A binder for this VOC family protein must fit a surface of strands and loops where acidic, basic and hydrophobic side chains lie close together. Burying such a surface strips water from its charged groups, so shape and charge have to be matched together. The binder here is a nanobody, numbered sequentially along its chain rather than by an antibody scheme.

Target: MREDGMQVKGLTWLGLRTTQFEEMVKFFRDVMGMQPIRDDPEIAGFQLTNGTQLELYRPEEPFHAFFTTGPVVAFWVDDVDAARATMEAAGIEFIGPIQRAGKTRWNHFRAPDGTVFEILSRADEES

Starting nanobody: QVQLVESGGGLVQAEGSLRLSCLVSGDIGSNYFLGWYRQAPGKQREFVARIYSDGTTLYADSVRGRFTISKDNSKKTLYLQMGSLQPEDTAVYYCRLYTYDDYWGQGTQVTVSS

This is the structural model for those sequences.
């Protein structure tokens, strides 16, 4: 186990900003057969059978305007705070402050080629 | 833990007004929206209004001009001011928080009599 909080345990989420929102919603729902879990005017969400979620955003959705490099994948890590510190020491650029809600923490970053990704952690219980 | 508790529902005459409240507790961060959704008997839950953390609002066409969503950050409360109510507005109204995850309240009944 890495002590810097940087054990990447899987892919847990995929977000995609698209100018063809209605067509893409239909594609994932009807052609890919994914189970809808969110259906909002500018956000659509789907649950995969392995628990991974996929979200689609219209360009007008205000919090994902920087999703400009294609699908954004979230890497599940033990501790977003510790992982960010390690990645910054390695020269990785993070976008904005660490986000949090309930037990979930996440943060977006640019890979060395500029591609946007995310790291995410969840507190399972009290600790 | 994040919790949402709605209040303010009730029986009101057509053309009347009602104000719903949703008390939000827990850490909800800075990138979210809060919203109101409603479900009439035998129908799917539908979007009514939302407000993003930056104050941006969005309304369903069926309520635009009649309903106003707002929030009071100091009281951690979301509001829906409903005016010019019609029998078609009868439904259970749900408060929703979207951030990374979805959170829903248990709902409050609004009944509009003709």
């Amino acid at each position: 186990m890495r002590e810097d909080g940087m054990q990447v345990k899987g892919l847990t989420w995929l977000g995609l900003r698209t100018t063809q929102f209605e067509e893409m919603v239909k594609f994932f729902r009807d052609v890919m057969g994914m189970q809808p879990i969110r259906d909002d005017p500018e956000i659509a969400g789907f649950q995969l059978t392995n628990g991974t979620q996929l979200e689609l955003y219209r360009p007008e959705e205000p919090f994902h305007a920087f999703f400009t490099t294609g699908p954004v994948v979230a890497f599940w890590v033990d501790d977003v705070d510790a992982a960010r510190a390690t990645m910054e020491a390695a020269g990785i650029e993070f976008i904005g402050p660490i986000q949090r809600a309930g037990k979930t923490r996440w943060n977006h970053f640019r890979a060395p080629d500029g591609t946007v990704f995310e790291i995410l952690s969840r507190a399972d219980e009290e600790s | 833990q994040v919790q949402l508790v709605e209040s303010g529902g009730g029986l009101v005459q057509a053309e009347g007004s009602l104000r719903l409240s949703c008390l939000v507790s827990g850490d909800i961060g800075s990138n979210y929206f809060l919203g109101w959704y409603r479900q009439a008997p035998g129908k799917q839950r539908e979007f009514v209004a939302r407000i993003y953390s930056d104050g941006t609002t969005l309304y369903a066409d069926s309520v635009r001009g009649r309903f106003t969503i707002s929030k009071d950050n100091s009281k951690k409360t979301l509001y829906l001011q409903m005016g010019s109510l019609q029998p078609e507005d009868t439904a259970v109204y749900y408060c929703r928080l979207y951030t990374y995850d979805d959170y829903w309240g248990q709902g409050t009944q609004v009944t509009v009599s003709s």

All structures and outcomes are model predictions, and experiments might show different effects. Each candidate mutates the running best, initially the starting nanobody.

## Candidate 1: D102R

Versus the running best, D102R is predicted to bind worse. Asp102, in the binder's CDR3, forms a salt bridge with target Arg38. The mutant cannot be placed reliably, plausibly because attraction has become repulsion between two arginines.

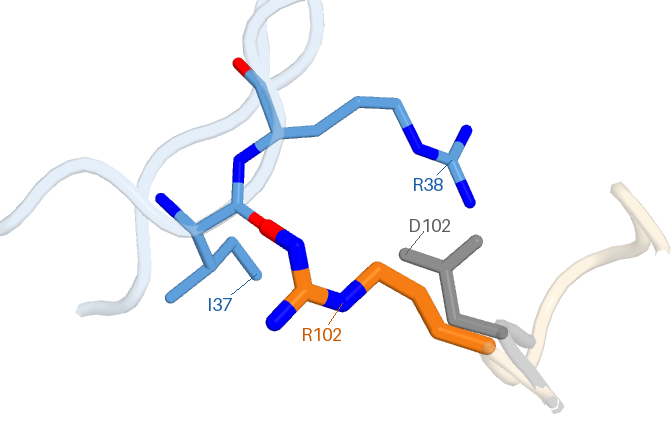
D102R beside target Ile37 and Arg38, with the old side chain gray, the new one orange and target residues blue. In every panel, a dashed line is a polar contact in that particular model; the text goes by what most predictions agree on, which may be fewer bonds.

## Candidate 2: D101Q

Carrying D101Q, the modelled complex appears less stable than the running best. Asp101 in CDR3 hydrogen-bonds to target Thr104 and pairs with Arg122. Glutamine is longer and cannot form a salt bridge, which may explain why the mutant's position is uncertain.

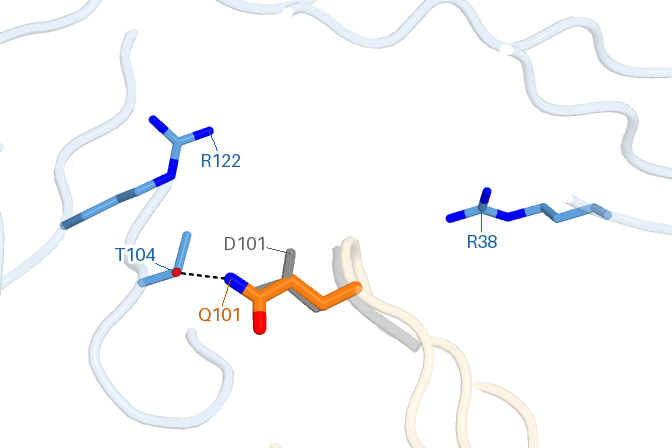
D101Q with target Arg38, Thr104 and Arg122.

## Candidate 3: S30Q and N31T

With S30Q and N31T, predicted affinity roughly matches the running best. Both original CDR1 residues hydrogen-bond to target Gln99. Thr31 preserves that bond and the contact with target Phe63, while Gln30 only grazes target Arg100. The pair is tolerated but not adopted.

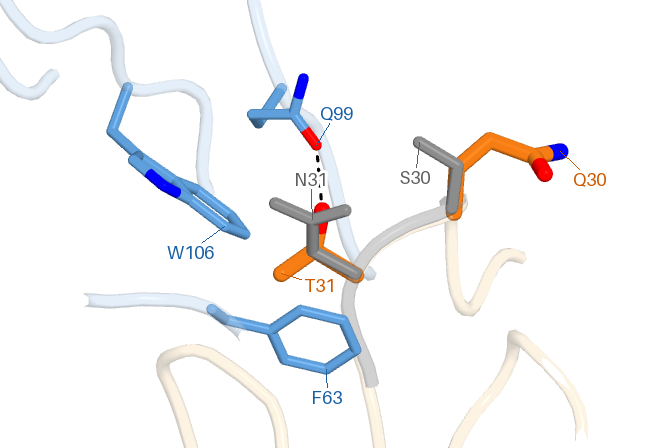
S30Q and N31T with target Phe63, Gln99 and Trp106.

## Candidate 4: D101Y

Versus the running best, D101Y is expected to bind worse. Again no dependable binding geometry emerges. Tyrosine and glutamine differ in shape but both lack aspartate's charge, suggesting that the salt bridge to target Arg122 matters.

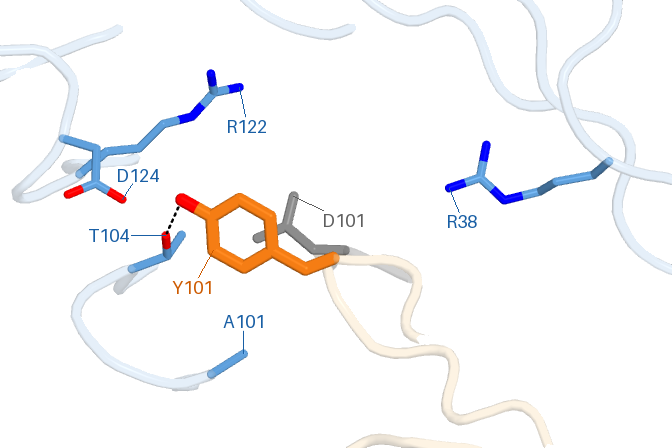
D101Y with target Arg38, Ala101, Thr104, Arg122 and Asp124.

## Candidate 5: G29V and Y98L

Carrying G29V and Y98L, the computed complex appears more stable than the running best. In CDR1, Val29 retains glycine's backbone hydrogen bond to target Arg100 and adds packing against it. In CDR3, Leu98 still touches target Arg38 and Ile43 but gives up tyrosine's hydrogen bond to Glu55.

Neighboring residues also adjust: binder Asp27 gains a salt bridge to target Arg100, and binder Ile28 meets target Ala101. Neither mutation can be credited separately, and both are carried forward.

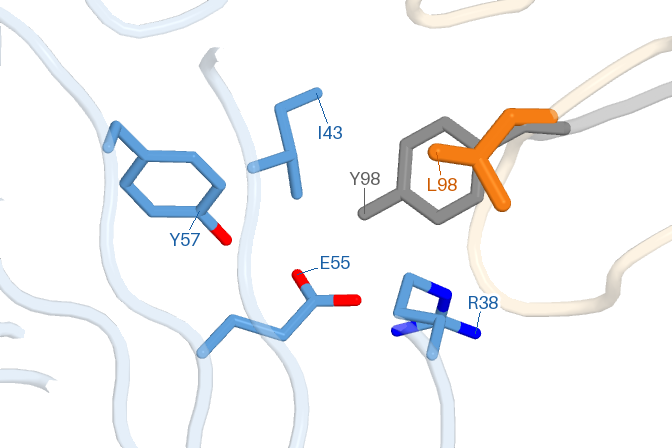
Y98L with target Arg38, Ile43, Glu55 and Tyr57.

## Candidate 6: V29W and R50Y

With V29W and R50Y, predicted affinity falls far below the running best. Val29 had rested against target Arg100, and Arg50 in CDR2 had paired with target Asp40. Either large ring might crowd the interface, but without a trustworthy model of the complex the cause remains open.

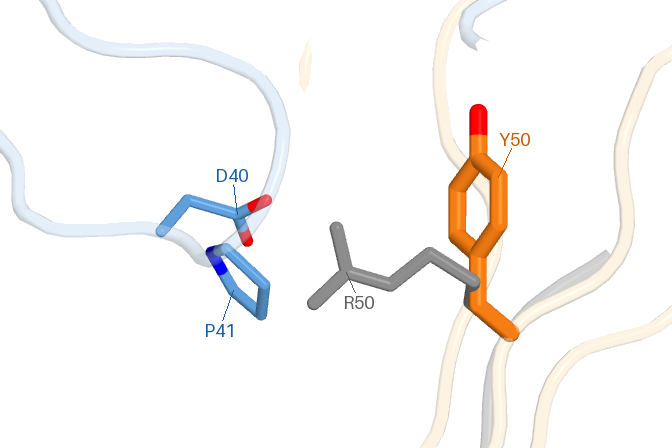
R50Y near target Asp40 and Pro41, with the variant laid onto the earlier design's pose.

## Candidate 7: N31R and L98Y

Versus the running best, N31R with L98Y is predicted to bind far worse. Tyr98 hydrogen-bonds to target Arg38 and Glu55, while Arg31, like the asparagine it replaces, makes only glancing contact. The nanobody shifts, and its Ser30 loses its hold on target Arg100 and Trp106. New bonds in one loop may therefore come at another loop's expense.

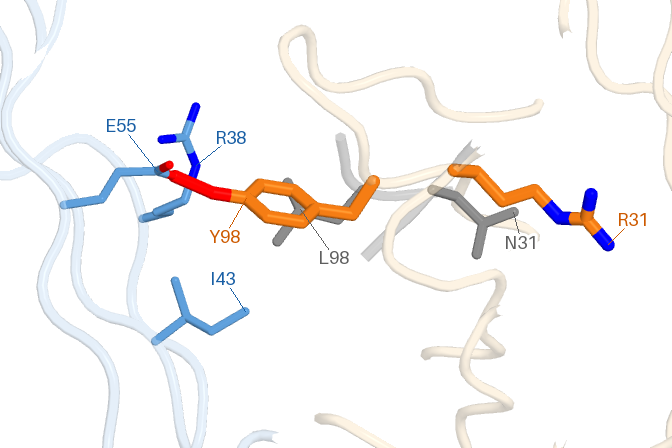
The N31R and L98Y variant with target Arg38, Ile43 and Glu55.

## Candidate 8: Y100H

Carrying Y100H, the modelled complex appears more stable than the running best. Tyr100 in CDR3 lies among target Trp13, Thr104, Trp106 and Leu120 and hydrogen-bonds to Glu118. Histidine keeps these interactions and adds a hydrogen bond to Trp13. Its smaller ring, with two nitrogens, probably suits this partly polar pocket better. The mutation is kept.

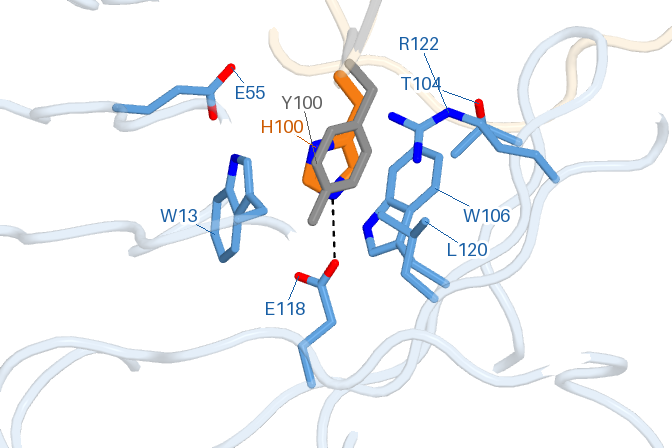
Y100H among target Trp13, Glu55, Thr104, Trp106, Glu118, Leu120 and Arg122.

## Candidate 9: D54N and L98F

With D54N and L98F, computed affinity decreases relative to the running best. In CDR2, residue 54 moves its contact from target Pro62 to Phe63. Phe98 trades target Arg38 for Glu55, and binder Tyr32 loses its hydrogen bond to that glutamate. A nonpolar ring may be a poor neighbor for the carboxylate, although D54N could also contribute.

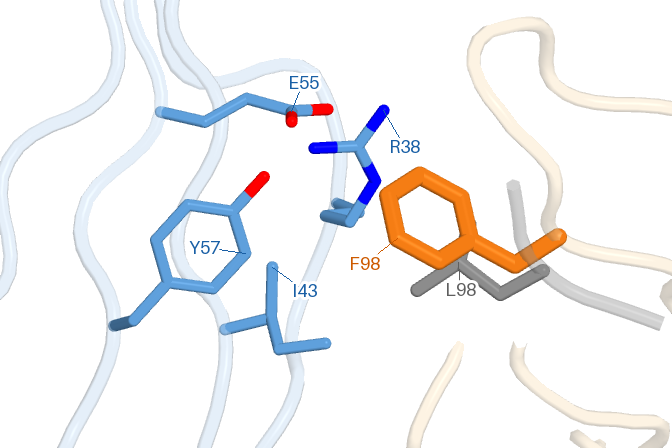
L98F with target Arg38, Ile43, Glu55 and Tyr57.

## Candidate 10: Y32K

Versus the running best, Y32K is expected to bind far worse. Tyr32 in CDR1 contacts target Ile43, Phe63 and His64 and hydrogen-bonds to Glu55. Lysine gains a salt bridge to Glu55 and a hydrogen bond to target Tyr57, but leaves Ile43 and Phe63. Binder Ser30 also loses its bonds to target Arg100. The ion pair apparently cannot replace the ring's broad packing.

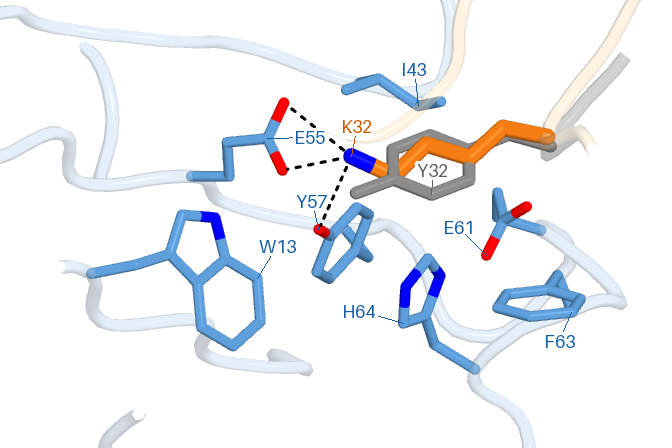
Y32K with target Trp13, Ile43, Glu55, Tyr57, Glu61, Phe63 and His64.

## Candidate 11: S30Y

Carrying S30Y, the predicted complex appears less stable than the running best. Binder Ser30 sits against target Gln99 and Trp106, hydrogen-bonding to Gln99 and the Arg100 backbone. Tyrosine makes no lasting contact, perhaps because its rigid ring does not fit there.

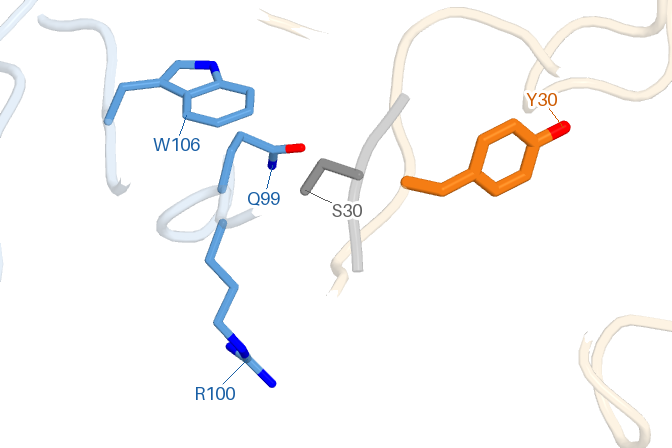
S30Y with target Gln99, Arg100 and Trp106.

## Candidate 12: V29G and S30Y

With V29G and S30Y, predicted affinity drops below the running best. Tyr30 now touches and hydrogen-bonds to target Arg100, while Gly29 keeps only its backbone bond to that residue. Binder Ile28 and Tyr32 lose contacts as well. Glycine may give the ring room, but seemingly too little is recovered.

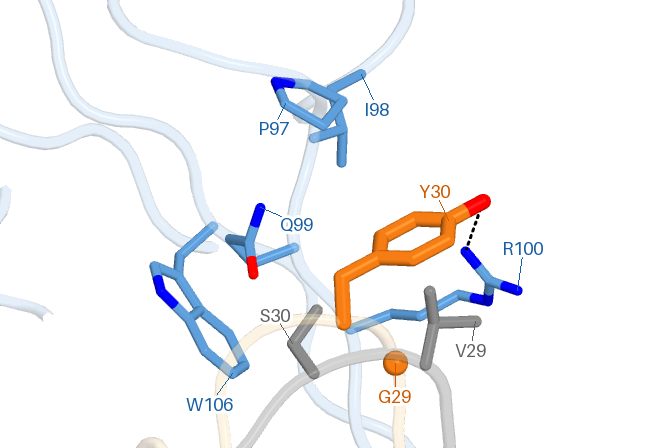
V29G and S30Y with target Pro97, Ile98, Gln99, Arg100 and Trp106.

## Candidate 13: R50I

Versus the running best, R50I is predicted to bind better. Binder Arg50 forms salt bridges with target Asp40 and Glu42. Isoleucine abandons both and settles against target Pro41, joined by binder Leu58. Salt bridges carry a cost in lost hydration, so covering the proline with hydrocarbon may be more favorable here. Ile50 is retained.

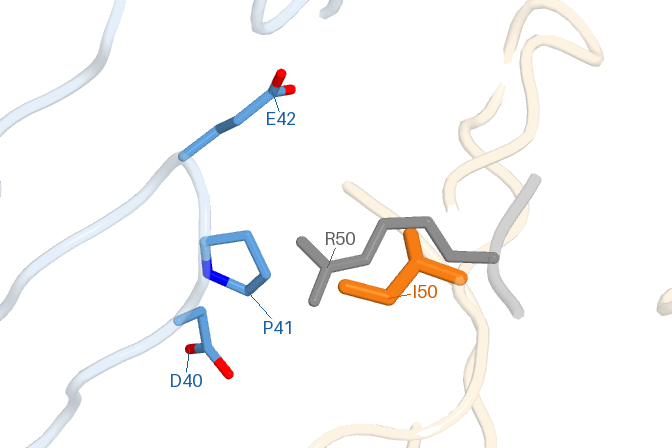
R50I with target Asp40, Pro41 and Glu42.

## Candidate 14: D102R

Carrying D102R, the modelled complex appears far less stable than the running best. As in candidate 1, the salt bridge to target Arg38 is removed and the nanobody cannot be positioned with confidence. The intervening mutations have not made this reversal tolerable.

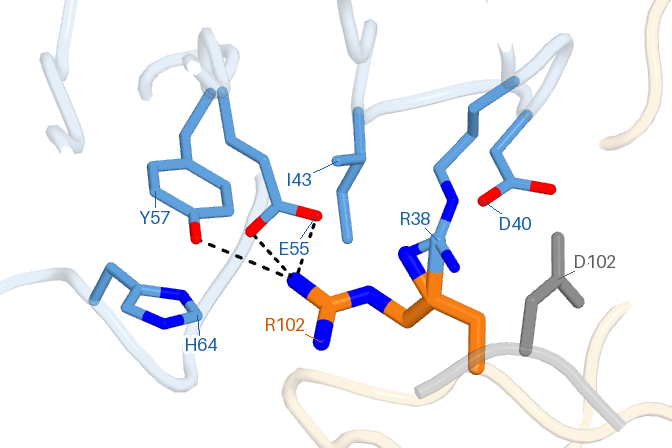
D102R with target Arg38, Asp40, Ile43, Glu55, Tyr57 and His64.

## Candidate 15: L98K and D102R

With L98K and D102R, computed affinity increases relative to the running best. Both binder positions leave target Arg38 and form salt bridges with Glu55. Lys98 keeps leucine's contact with target Ile43, while Arg102 lies against Ile37 and hydrogen-bonds to Gln53. The gain comes despite binder Ser30 losing hydrogen bonds.

Since D102R alone is unfavorable, its effect evidently depends on Lys98, which may help reorganize CDR3 around the glutamate. L98K alone is untested. Both mutations are kept.

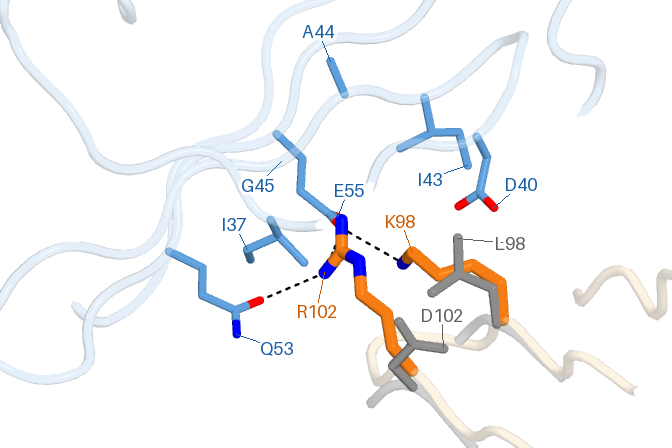
L98K and D102R with target Ile37, Asp40, Ile43, Ala44, Gly45, Gln53 and Glu55.

## Candidate 16: T99S

Versus the running best, T99S is expected to bind worse. Thr99 in CDR3 rests against target Ala101. Serine, lacking a methyl group, only brushes Ala101 and Trp106, and binder Ile28 loses Ala101 too. That methyl probably supports a small hydrophobic cluster.

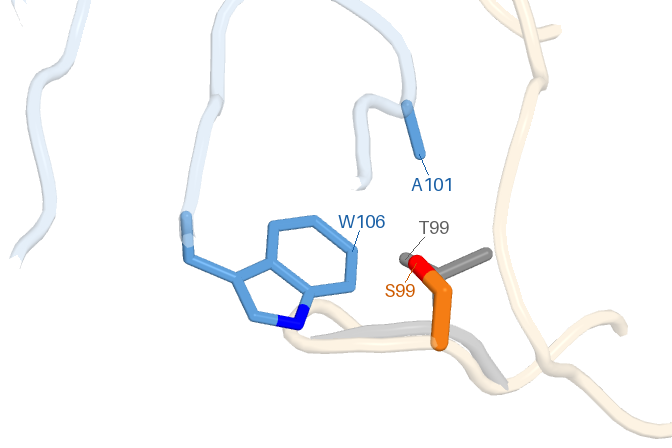
T99S with target Ala101 and Trp106.

## What the target asks of a binder

The best design is candidate 15, which differs from the start by G29V, R50I, Y98K, Y100H and D102R. It is predicted to bind far better, with a confidently modelled interface.

Final nanobody: QVQLVESGGGLVQAEGSLRLSCLVSGDIVSNYFLGWYRQAPGKQREFVAIIYSDGTTLYADSVRGRFTISKDNSKKTLYLQMGSLQPEDTAVYYCRLKTHDRYWGQGTQVTVSS

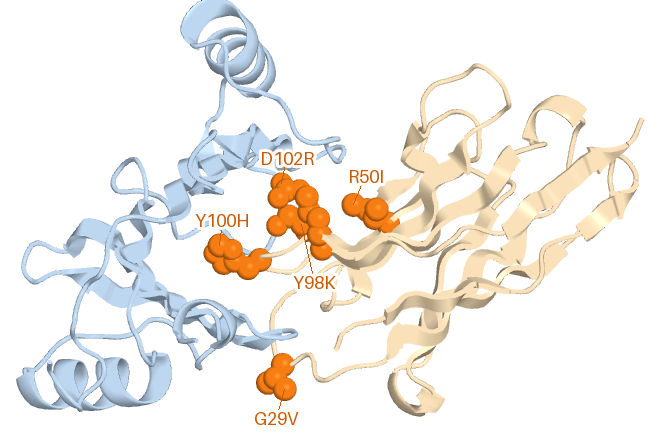
The final complex, with the target pale blue, the binder pale orange and side chains that differ from the start as orange spheres.

In CDR3, the predictions favor histidine at 100 for the target's Trp13, Trp106 and Glu118 pocket, aspartate at 101 for Arg122, and threonine at 99 for Ala101. Lys98 and Arg102 together engage target Glu55, while binder Arg96 pairs with target Asp40.

In CDR1, they favor Asp27 and Val29 alongside target Arg100, a residue less bulky than tyrosine at 30, and tyrosine over lysine at 32. In CDR2, they favor aliphatic Ile50 against target Pro41, with binder Tyr52 contacting the target's Glu61 to Phe63 loop.

The predictions argue against neutralizing binder position 101, trimming Thr99, or introducing Arg102 without Lys98. Aromatic substitutions at 29, 50 and 98 are also suspect, though each is tested only alongside another mutation. On this surface, a new salt bridge appears most useful when the surrounding packing survives.